User: The target is a bacterial alpha/beta hydrolase.

Target sequence: MTPKLVIVPGLGDSGPDHWQTLWEQKFGASRVRHDDPENPTPQGWSARLQQVIEATPGDLILVGHSCGVLTIVHWAELYGGHLRVRGALLVGPTDAEQADMPALYPAVCQMAPVPLSPLPFPALVIASENDPYAGFERAEFFAQAWEAEFMTAGEAGHINTESGHGDWPDGEMLLSEAMHAWTPPDFVRL

Starting minibinder: SEEERDRRVLAEYTEYYREELLTANSKEKREILREFRDDLESQGLFTPTEILRLQYRFYKIVKSF

This is the structural model for those sequences.
């Protein structure tokens, strides 16, 4: 059985042309939708992610972008993960502790401190070398703390609609490569 | 086949870097990964997507050292 994707958007939700929305449509993914997408809190956003996980049957792969990555790591800290979550793609992790974050997006500061515990599932961090919301070295530090794999997307901006990825074929390819390791054929032979 | 070519490429670069990898620290491993990408780009034999796939697969090999 192929695992189901759970889309975890960032601040302001993902618009209709965002690669996460296109992936949701293409792959029939489940999606986290917050009551207030402009107000990220560790407890509230983790609770909503947990609700979606509980409601989605089968093995799951979480797909987070920006503040959605922070949602996943806070959820893992608060809930300890979930047995059906087999891995996570963590794209452009927002640095809630970045010095200029209070001026840029003060609501994101509510997600600080960023948890630094190892994740209870395998993960791949994809980071852009010119992301204005997380230094490349900060994203690598987070990946090391989370015990996640780490790949560059090159100079890809914030990897959002405005940086121009469409349905992001390279991201889809990397996810496919990672999922083979996270959900090996032996697991599905039964 | 494309898969057979990829395995050959990964095996060749693993053998080329083996001695360095046995003692490499995190910084040196990152430099090896950059050199791997640059070498593949310079050959002109791979698409950008193929290079990205090979980079991820080689990254996993490097991490296993």
């Amino acid at each position: 059985m192929t695992p189901k994707l759970v889309i975890v958007p960032g601040l302001g939700d993902s618009g209709p042309d965002h690669w996460q929305t296109l992936w949701e449509q293409k792959f029939g993914a489940s999606r986290v939708r917050h009551d207030d997408p402009e107000n990220p809190t560790p407890q509230g956003w983790s609770a909503r992610l947990q609700q979606v996980i509980e409601a989605t049957p089968g093995d799951l792969i979480l797909v987070g972008h920006s503040c959605g990555v922070l949602t996943i790591v806070h959820w893992a800290e608060l809930y300890g993960g979930h047995l059906r979550v087999r891995g996570a793609l963590l794209v452009g992790p927002t640095d809630a502790e970045q010095a200029d974050m209070p001026a840029l997006y003060p609501a994101v500061c509510q997600m600080a401190p960023v948890p630094l515990s190892p994740l209870p599932f395998p993960a791949l961090v994809i980071a852009s070398e010119n992301d204005p919301y997380a230094g490349f070295e900060r994203a690598e530090f987070f990946a090391q703390a989370w015990e996640a794999e780490f790949m560059t997307a090159g100079e890809a901006g914030h990897i959002n609609t405005e940086s121009g990825h469409g349905d992001w074929p390279d991201g889809e390819m990397l996810l496919s490569e990672a999922m083979h390791a996270w959900t090996p054929p032996d697991f599905v032979r039964l | 086949s494309e898969e057979e070519r990829d395995r050959r490429v990964l095996a060749e670069y693993t053998e080329y870097y083996r001695e360095e990898l046995l003692t490499a620290n995190s910084k040196e491993k990152r430099e090896i990964l950059r050199e791997f990408r640059d070498d593949l780009e310079s050959q002109g034999l791979f698409t950008p997507t193929e290079i990205l796939r090979l980079q991820y697969r080689f990254y996993k090999i490097v991490k296993s050292f």

The structures and outcomes here all come from computational prediction, and none has been tested experimentally.

Suppose L52A+Y56W is introduced into the binder. What happens to its binding?

Reply: It probably weakens greatly, and the model cannot place the binder reliably. Both positions lie on the binder's third helix. L52 rests against the target's D170, M173 and L174, while Y56 nestles among L124, M151, L174, E177 and A178 and hydrogen bonds to E149. Alanine may leave a gap, and tryptophan is bulkier and lacks the hydroxyl.

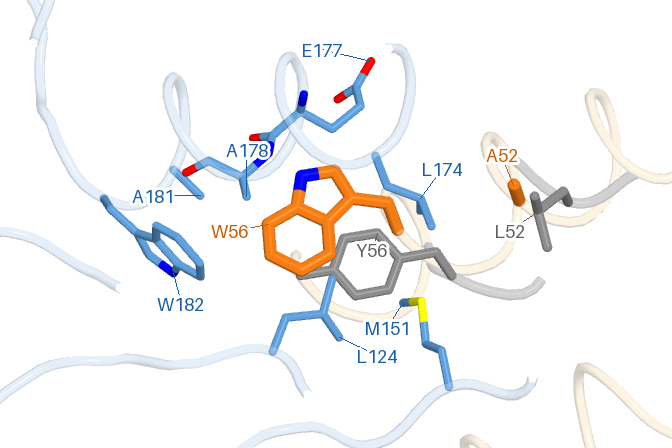
L52A+Y56W near the target's M151, L174 and A178, with old side chains gray, new ones orange and target residues blue. These views use one predicted model apiece and draw its polar contacts as dashes; the text goes by what most predictions agree on, which may be fewer bonds.

User: True or false: relative to the starting design, L52I+Y56R favors binding.

Reply: False; it is predicted to disfavor binding strongly, with no dependable bound arrangement. Isoleucine keeps the binder's position 52 hydrophobic but changes its shape. Arginine could pair with the target's E149 or E177, yet it also brings charge into the largely nonpolar site that Y56 fills.

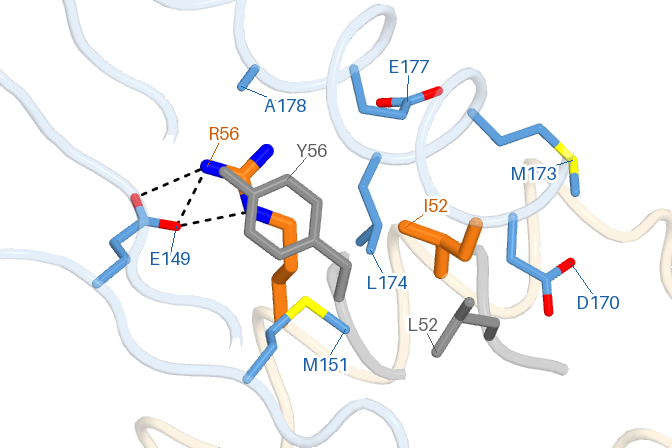
L52I+Y56R beside the target's E149, M151, M173 and L174.

User: What is the net effect of R37K+Q55A?

Reply: Essentially none is predicted, so the starting design stays. The binder's R37, on the second helix, only grazes the target's T152, and lysine makes no lasting contact. Glutamine and alanine at 55 both just brush the target's M151, so these positions seem peripheral.

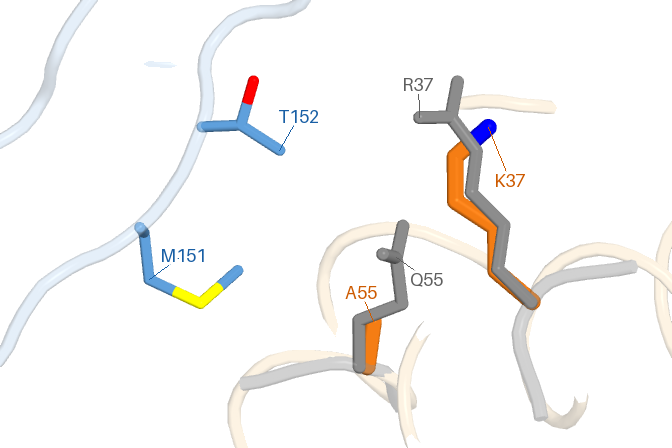
R37K+Q55A with the target's M151 and T152.

User: Suppose the binder gets R30E+Y56M. What happens?

Reply: Binding likely falls sharply, and the binder's placement becomes uncertain. R30, on its second helix, forms a salt bridge with the target's E140, which glutamate would repel. Methionine at 56 is hydrophobic but offers neither tyrosine's ring nor its hydrogen bond to the target's E149. Either change could be responsible.

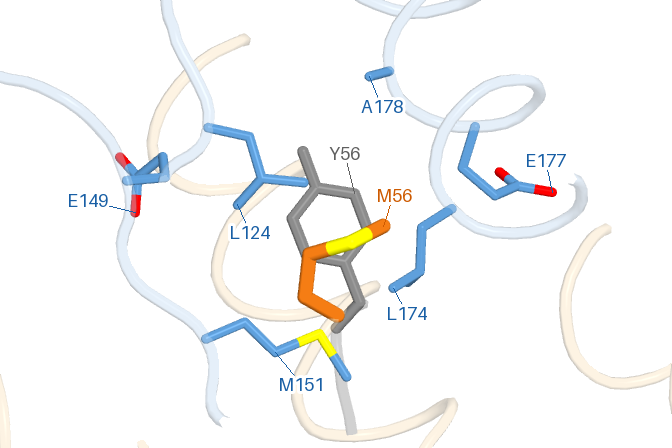
Y56M among the target's L124, E149, M151 and L174.

User: True or false: L52Y+R57Y favors binding.

Reply: False; a large loss is predicted, and no reliable complex emerges. Tyrosine may be too big for L52's place against the target's M173 and L174. At the binder's position 57, it removes the positive charge that pairs with the target's E177.

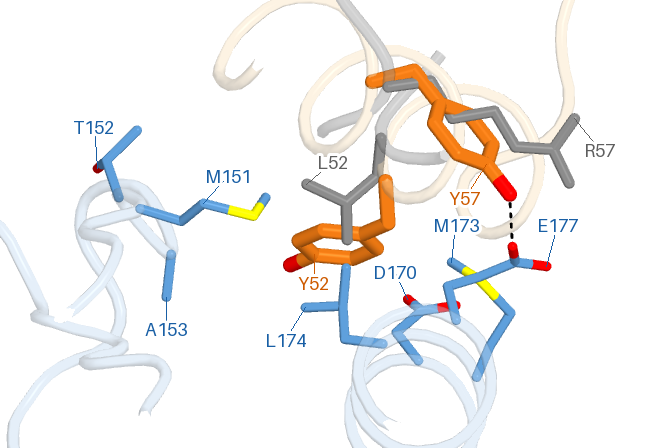
L52Y+R57Y near the target's D170, M173, L174 and E177.

User: What is the net effect of K60L+K63R?

Reply: A predicted gain, making this the best design so far. Near the end of the binder's third helix, K60 lies against the target's E149, whereas leucine lightly touches E149 and A181. K63 has no consistent partner, but R63 reaches E149. Arginine may suit that acidic neighbor while leucine suits the nonpolar A181, though their contributions cannot be separated.

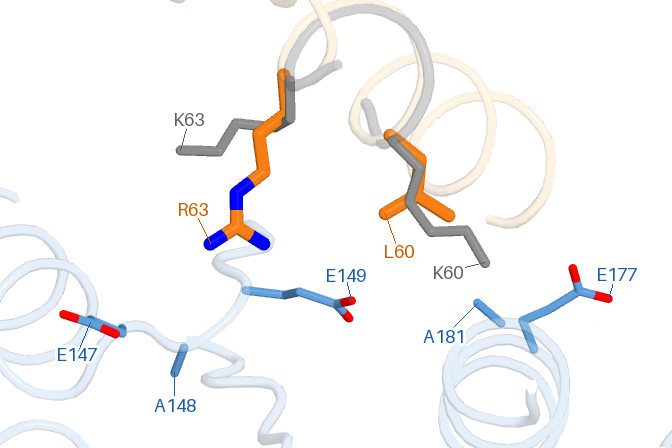
K60L+K63R beside the target's E147, E149 and A181.

User: Suppose T49W+Q55P is added to that design. What happens?

Reply: Binding probably weakens drastically, with no settled position for the binder. Tryptophan replaces the small T49, which hydrogen bonds to the target's D170. The binder's Q55 only skims the target's M151 and T152, but proline there could distort the helix carrying most of the interface.

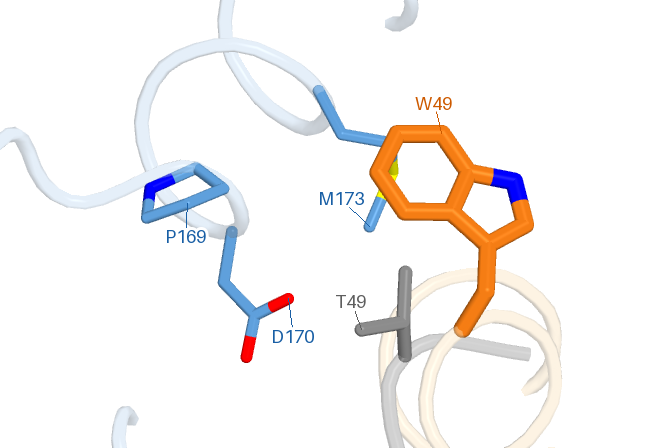
T49W, overlaid on the earlier design's pose, near the target's P169, D170 and M173.

User: True or false: relative to the best design so far, R53D+R57N favors binding.

Reply: False; predicted binding is far poorer, and the docking is unreliable. The binder's R53 lies along the target's M173 and E177, and R57 forms a salt bridge with E177. The mutations remove both positive charges and add a negative one, which plausibly clashes with this acidic surface.

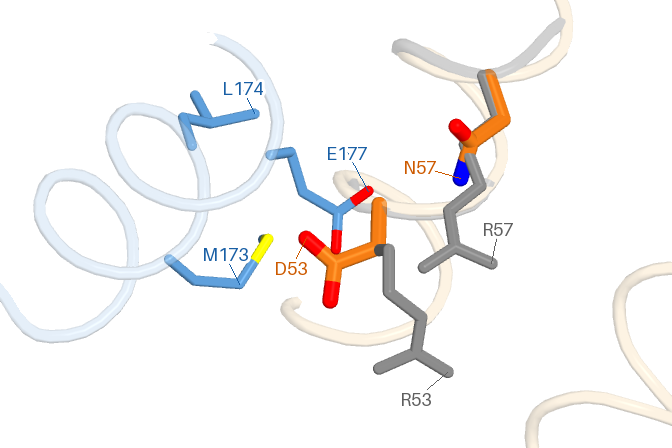
R53D+R57N, overlaid on the earlier design's pose, with the target's M173, L174 and E177.

User: What is the net effect of L60M+R63W?

Reply: A large predicted loss. The binder's M60 settles against the target's A181 but gives up leucine's light touch on E149. W63 finds no stable partner in place of arginine's contact with E149. Leaving that glutamate may matter, although the contacts do not fully explain so large a drop.

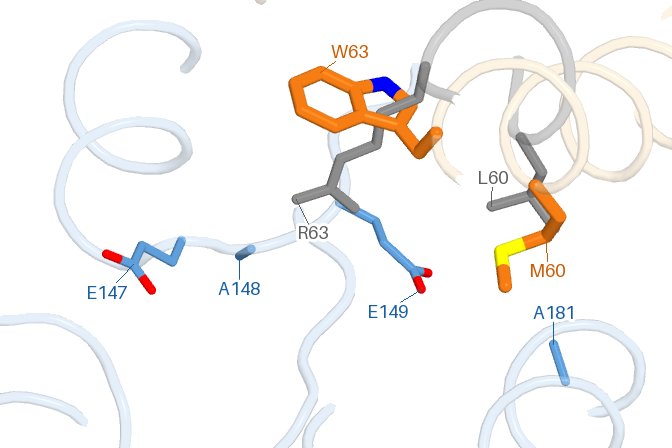
L60M+R63W near the target's E147, E149 and A181.

User: Suppose R53T+R57K is introduced. What happens?

Reply: Binding is expected to weaken greatly, and the model finds no convincing placement. Lysine preserves the charge at the binder's position 57, though it may not reproduce arginine's salt bridge to the target's E177. Threonine at 53 is neutral and probably too short to span the target's M173 and E177.

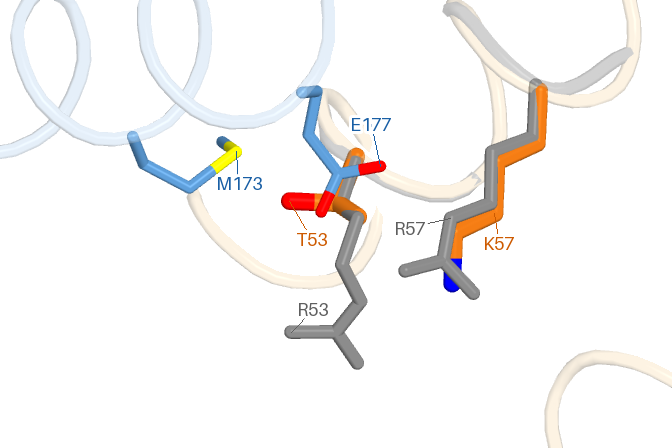
R53T+R57K, overlaid on the earlier design's pose, beside the target's M173 and E177.

User: True or false: L60N+R63I favors binding.

Reply: False; predicted binding declines, though less steeply than with L60M+R63W. The binder's N60 still brushes the target's E149 but loses A181, and I63 keeps no regular contact. Both designs give up R63's contact with E149, which hints at its value, but both also change position 60.

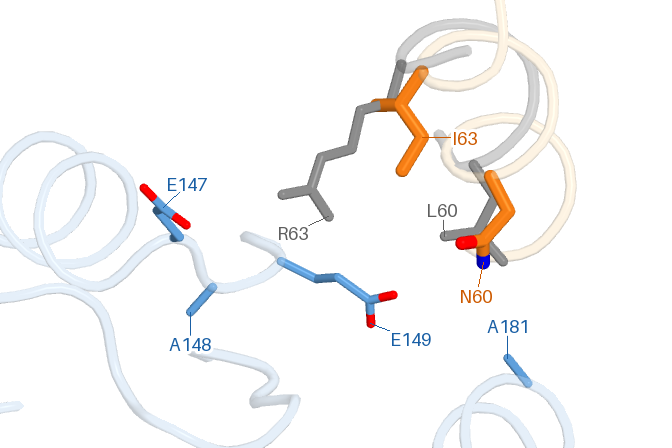
L60N+R63I with the target's E147, E149 and A181.

User: What is the net effect of R30Y+R53V?

Reply: A heavy loss in predicted binding, leaving the bound arrangement unresolved. Tyrosine cannot form R30's salt bridge with the target's E140, and valine lacks R53's reach along the target's M173 and E177. The binder thus sheds positive charge opposite separate acidic patches.

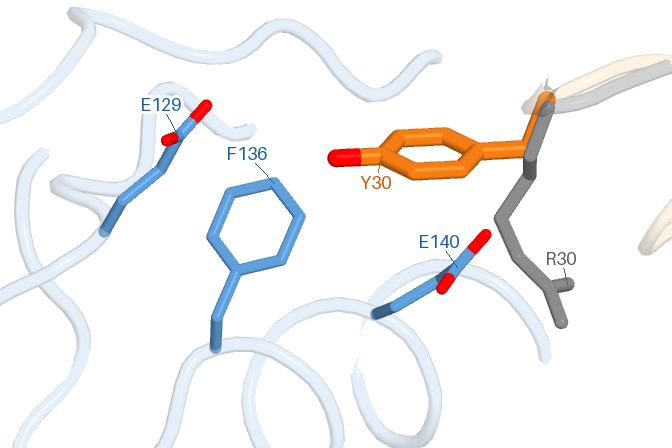
R30Y, overlaid on the earlier design's pose, near the target's E129, F136 and E140.

User: Suppose the mutations are R30E+R37S. What happens?

Reply: Binding probably becomes much weaker. The binder's E30 sits close to the target's E140, putting like charges where there was a salt bridge. In the best design so far, R37 also pairs with the target's E129, and serine loses that link. Both changes look electrostatically unfavorable.

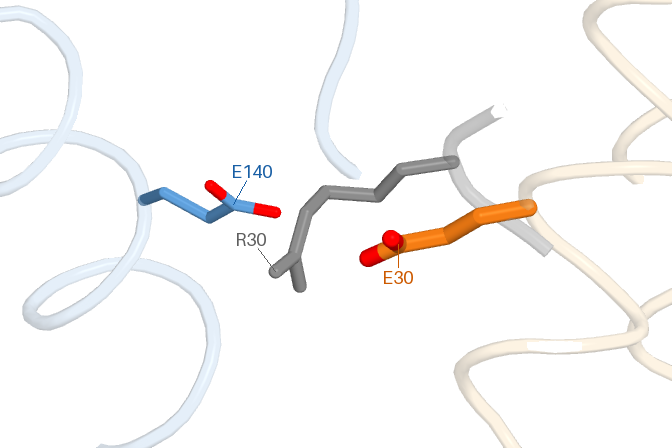
R30E next to the target's E140.

User: True or false: S26Y+R30K favors binding.

Reply: True, according to the predictions, and it becomes the best design so far. On the binder's second helix, S26 makes no sustained contact, whereas Y26 lies against the target's E140 and Q144 and hydrogen bonds to E140. K30 retains the salt bridge to E140. The added tyrosine contacts are a plausible source of the gain, though neither mutation is tried alone.

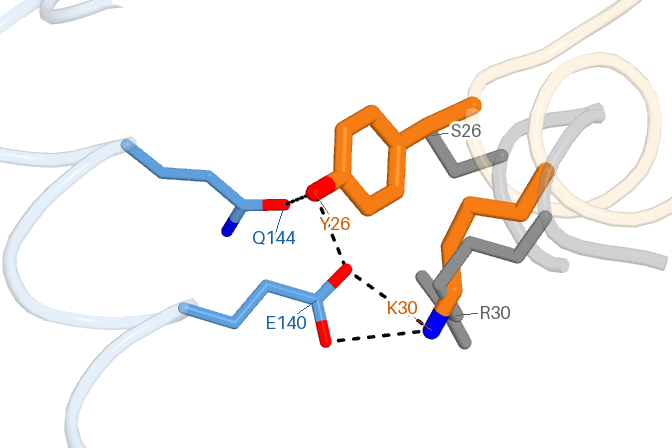
S26Y+R30K beside the target's E140 and Q144.

User: What is the net effect of adding Q55M+L60E to that design?

Reply: A steep predicted loss, with no trustworthy placement. The binder's L60 now rests against the target's E149, so glutamate there would probably be repelled. Methionine replaces a glutamine that only grazes the target's M151, and its share of the loss is unclear.

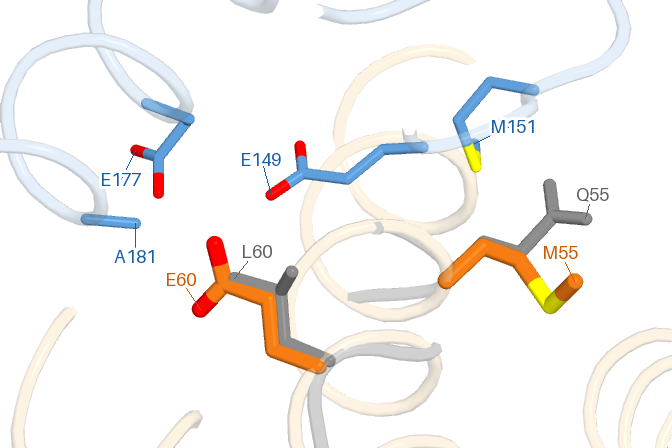
Q55M+L60E, overlaid on the earlier design's pose, near the target's E149, M151 and A181.

User: Suppose T49R+R53K is introduced. What happens?

Reply: Binding likely improves, and both mutations join the best design so far. The binder's T49 hydrogen bonds to the target's D170, while R49 forms a salt bridge with it and also leans on P169. K53 keeps arginine's contacts with the target's M173 and E177. The pair appears to add a charged anchor while preserving the neighboring fit.

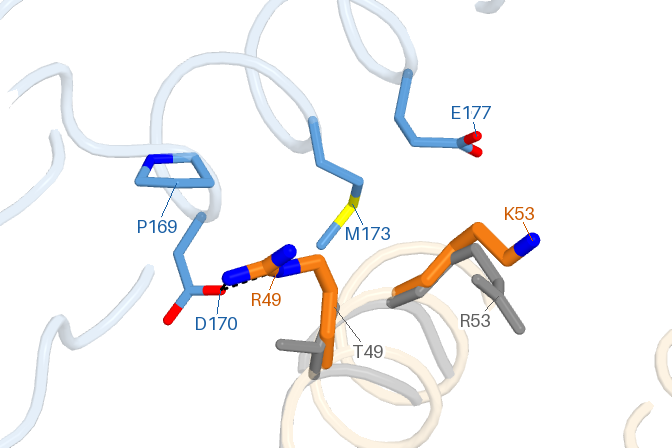
T49R+R53K with the target's P169, D170, M173 and E177.

User: True or false: relative to that design, Y56I+R57Y favors binding.

Reply: False; binding is predicted to suffer badly, and the model cannot settle on a complex. Isoleucine probably underfills the space Y56 occupies among the target's L124, M151, L174 and A178, and its side chain cannot hydrogen bond to E149. The binder also loses R57's salt bridge with the target's E177.

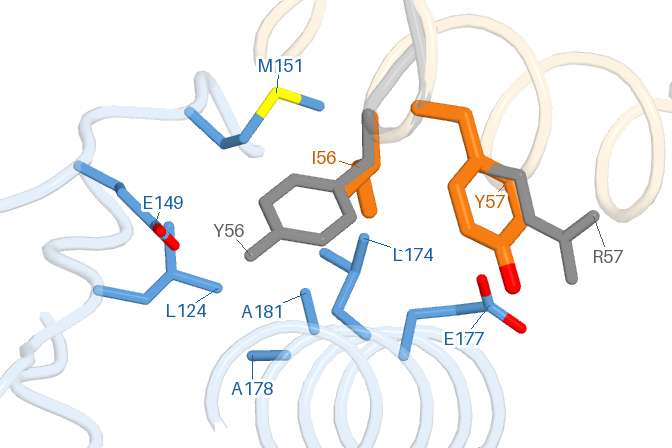
Y56I+R57Y, overlaid on the earlier design's pose, among the target's E149, M151, L174 and E177.

User: What is the net effect of L52D+K53L?

Reply: A severe predicted loss, again without a dependable placement. Aspartate at the binder's position 52 would put negative charge beside the target's D170 and against the nonpolar M173 and L174. Leucine at 53 might suit M173 but offers no charge to complement E177.

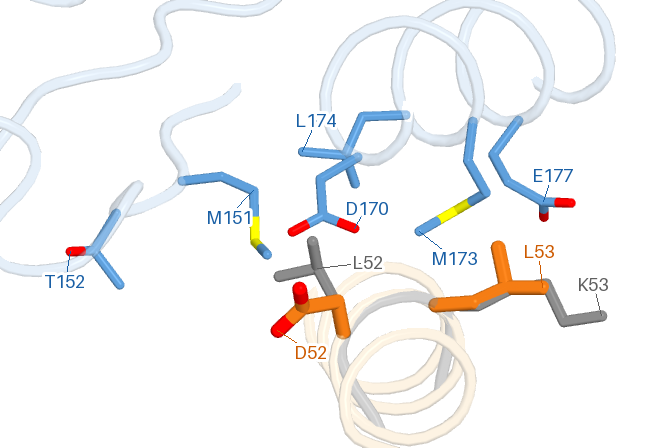
L52D+K53L, overlaid on the earlier design's pose, near the target's D170, M173, L174 and E177.

User: Which design is best overall, and what does this target want from a binder?

Reply: The best carries S26Y+R30K+T49R+R53K+K60L+K63R. It is predicted to bind far better than the start, with a confidently modelled interface.

Final sequence: SEEERDRRVLAEYTEYYREELLTANYKEKKEILREFRDDLESQGLFTPREILKLQYRFYLIVRSF

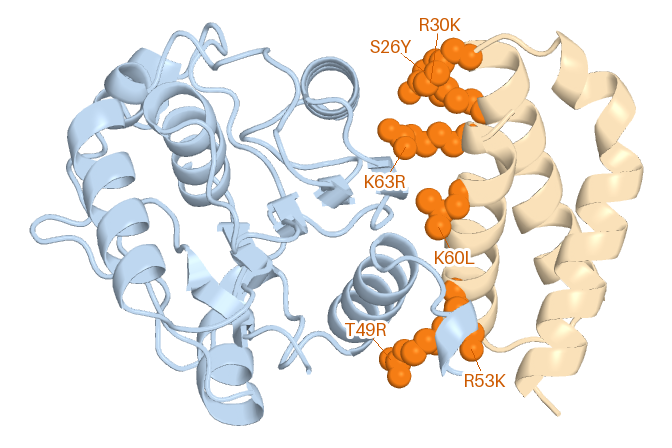
The whole final complex, with the target pale blue, the binder pale orange and side chains that differ from the start as orange spheres.

The predictions favor a hydrophobic center on the binder's third helix. L52 covers the target's M173 and L174, and Y56 fills the site around L124, M151, L174 and A178 while hydrogen bonding to E149. Every design replacing either fares far worse. The binder's Y59, never mutated, lies against the target's E149 and M151 and hydrogen bonds to the backbone of F150.

Around that center, the predictions favor long, positive side chains facing the target's acidic residues: lysine or arginine at 30 for E140, arginine at 49 for D170, and lysine or arginine at 53 with arginine at 57 for E177. At the edges, the binder's Y26 hydrogen bonds to the target's E140 and Q144, L60 rests on E149, and R63 hydrogen bonds to the backbone of E147.

Since mutations always come in pairs, these individual preferences are inferences. The predictions argue against acidic residues at the binder's positions 30, 52, 53 and 60, proline within its third helix, reshaping L52 or Y56, and removing the positive charges that face the target's carboxylates.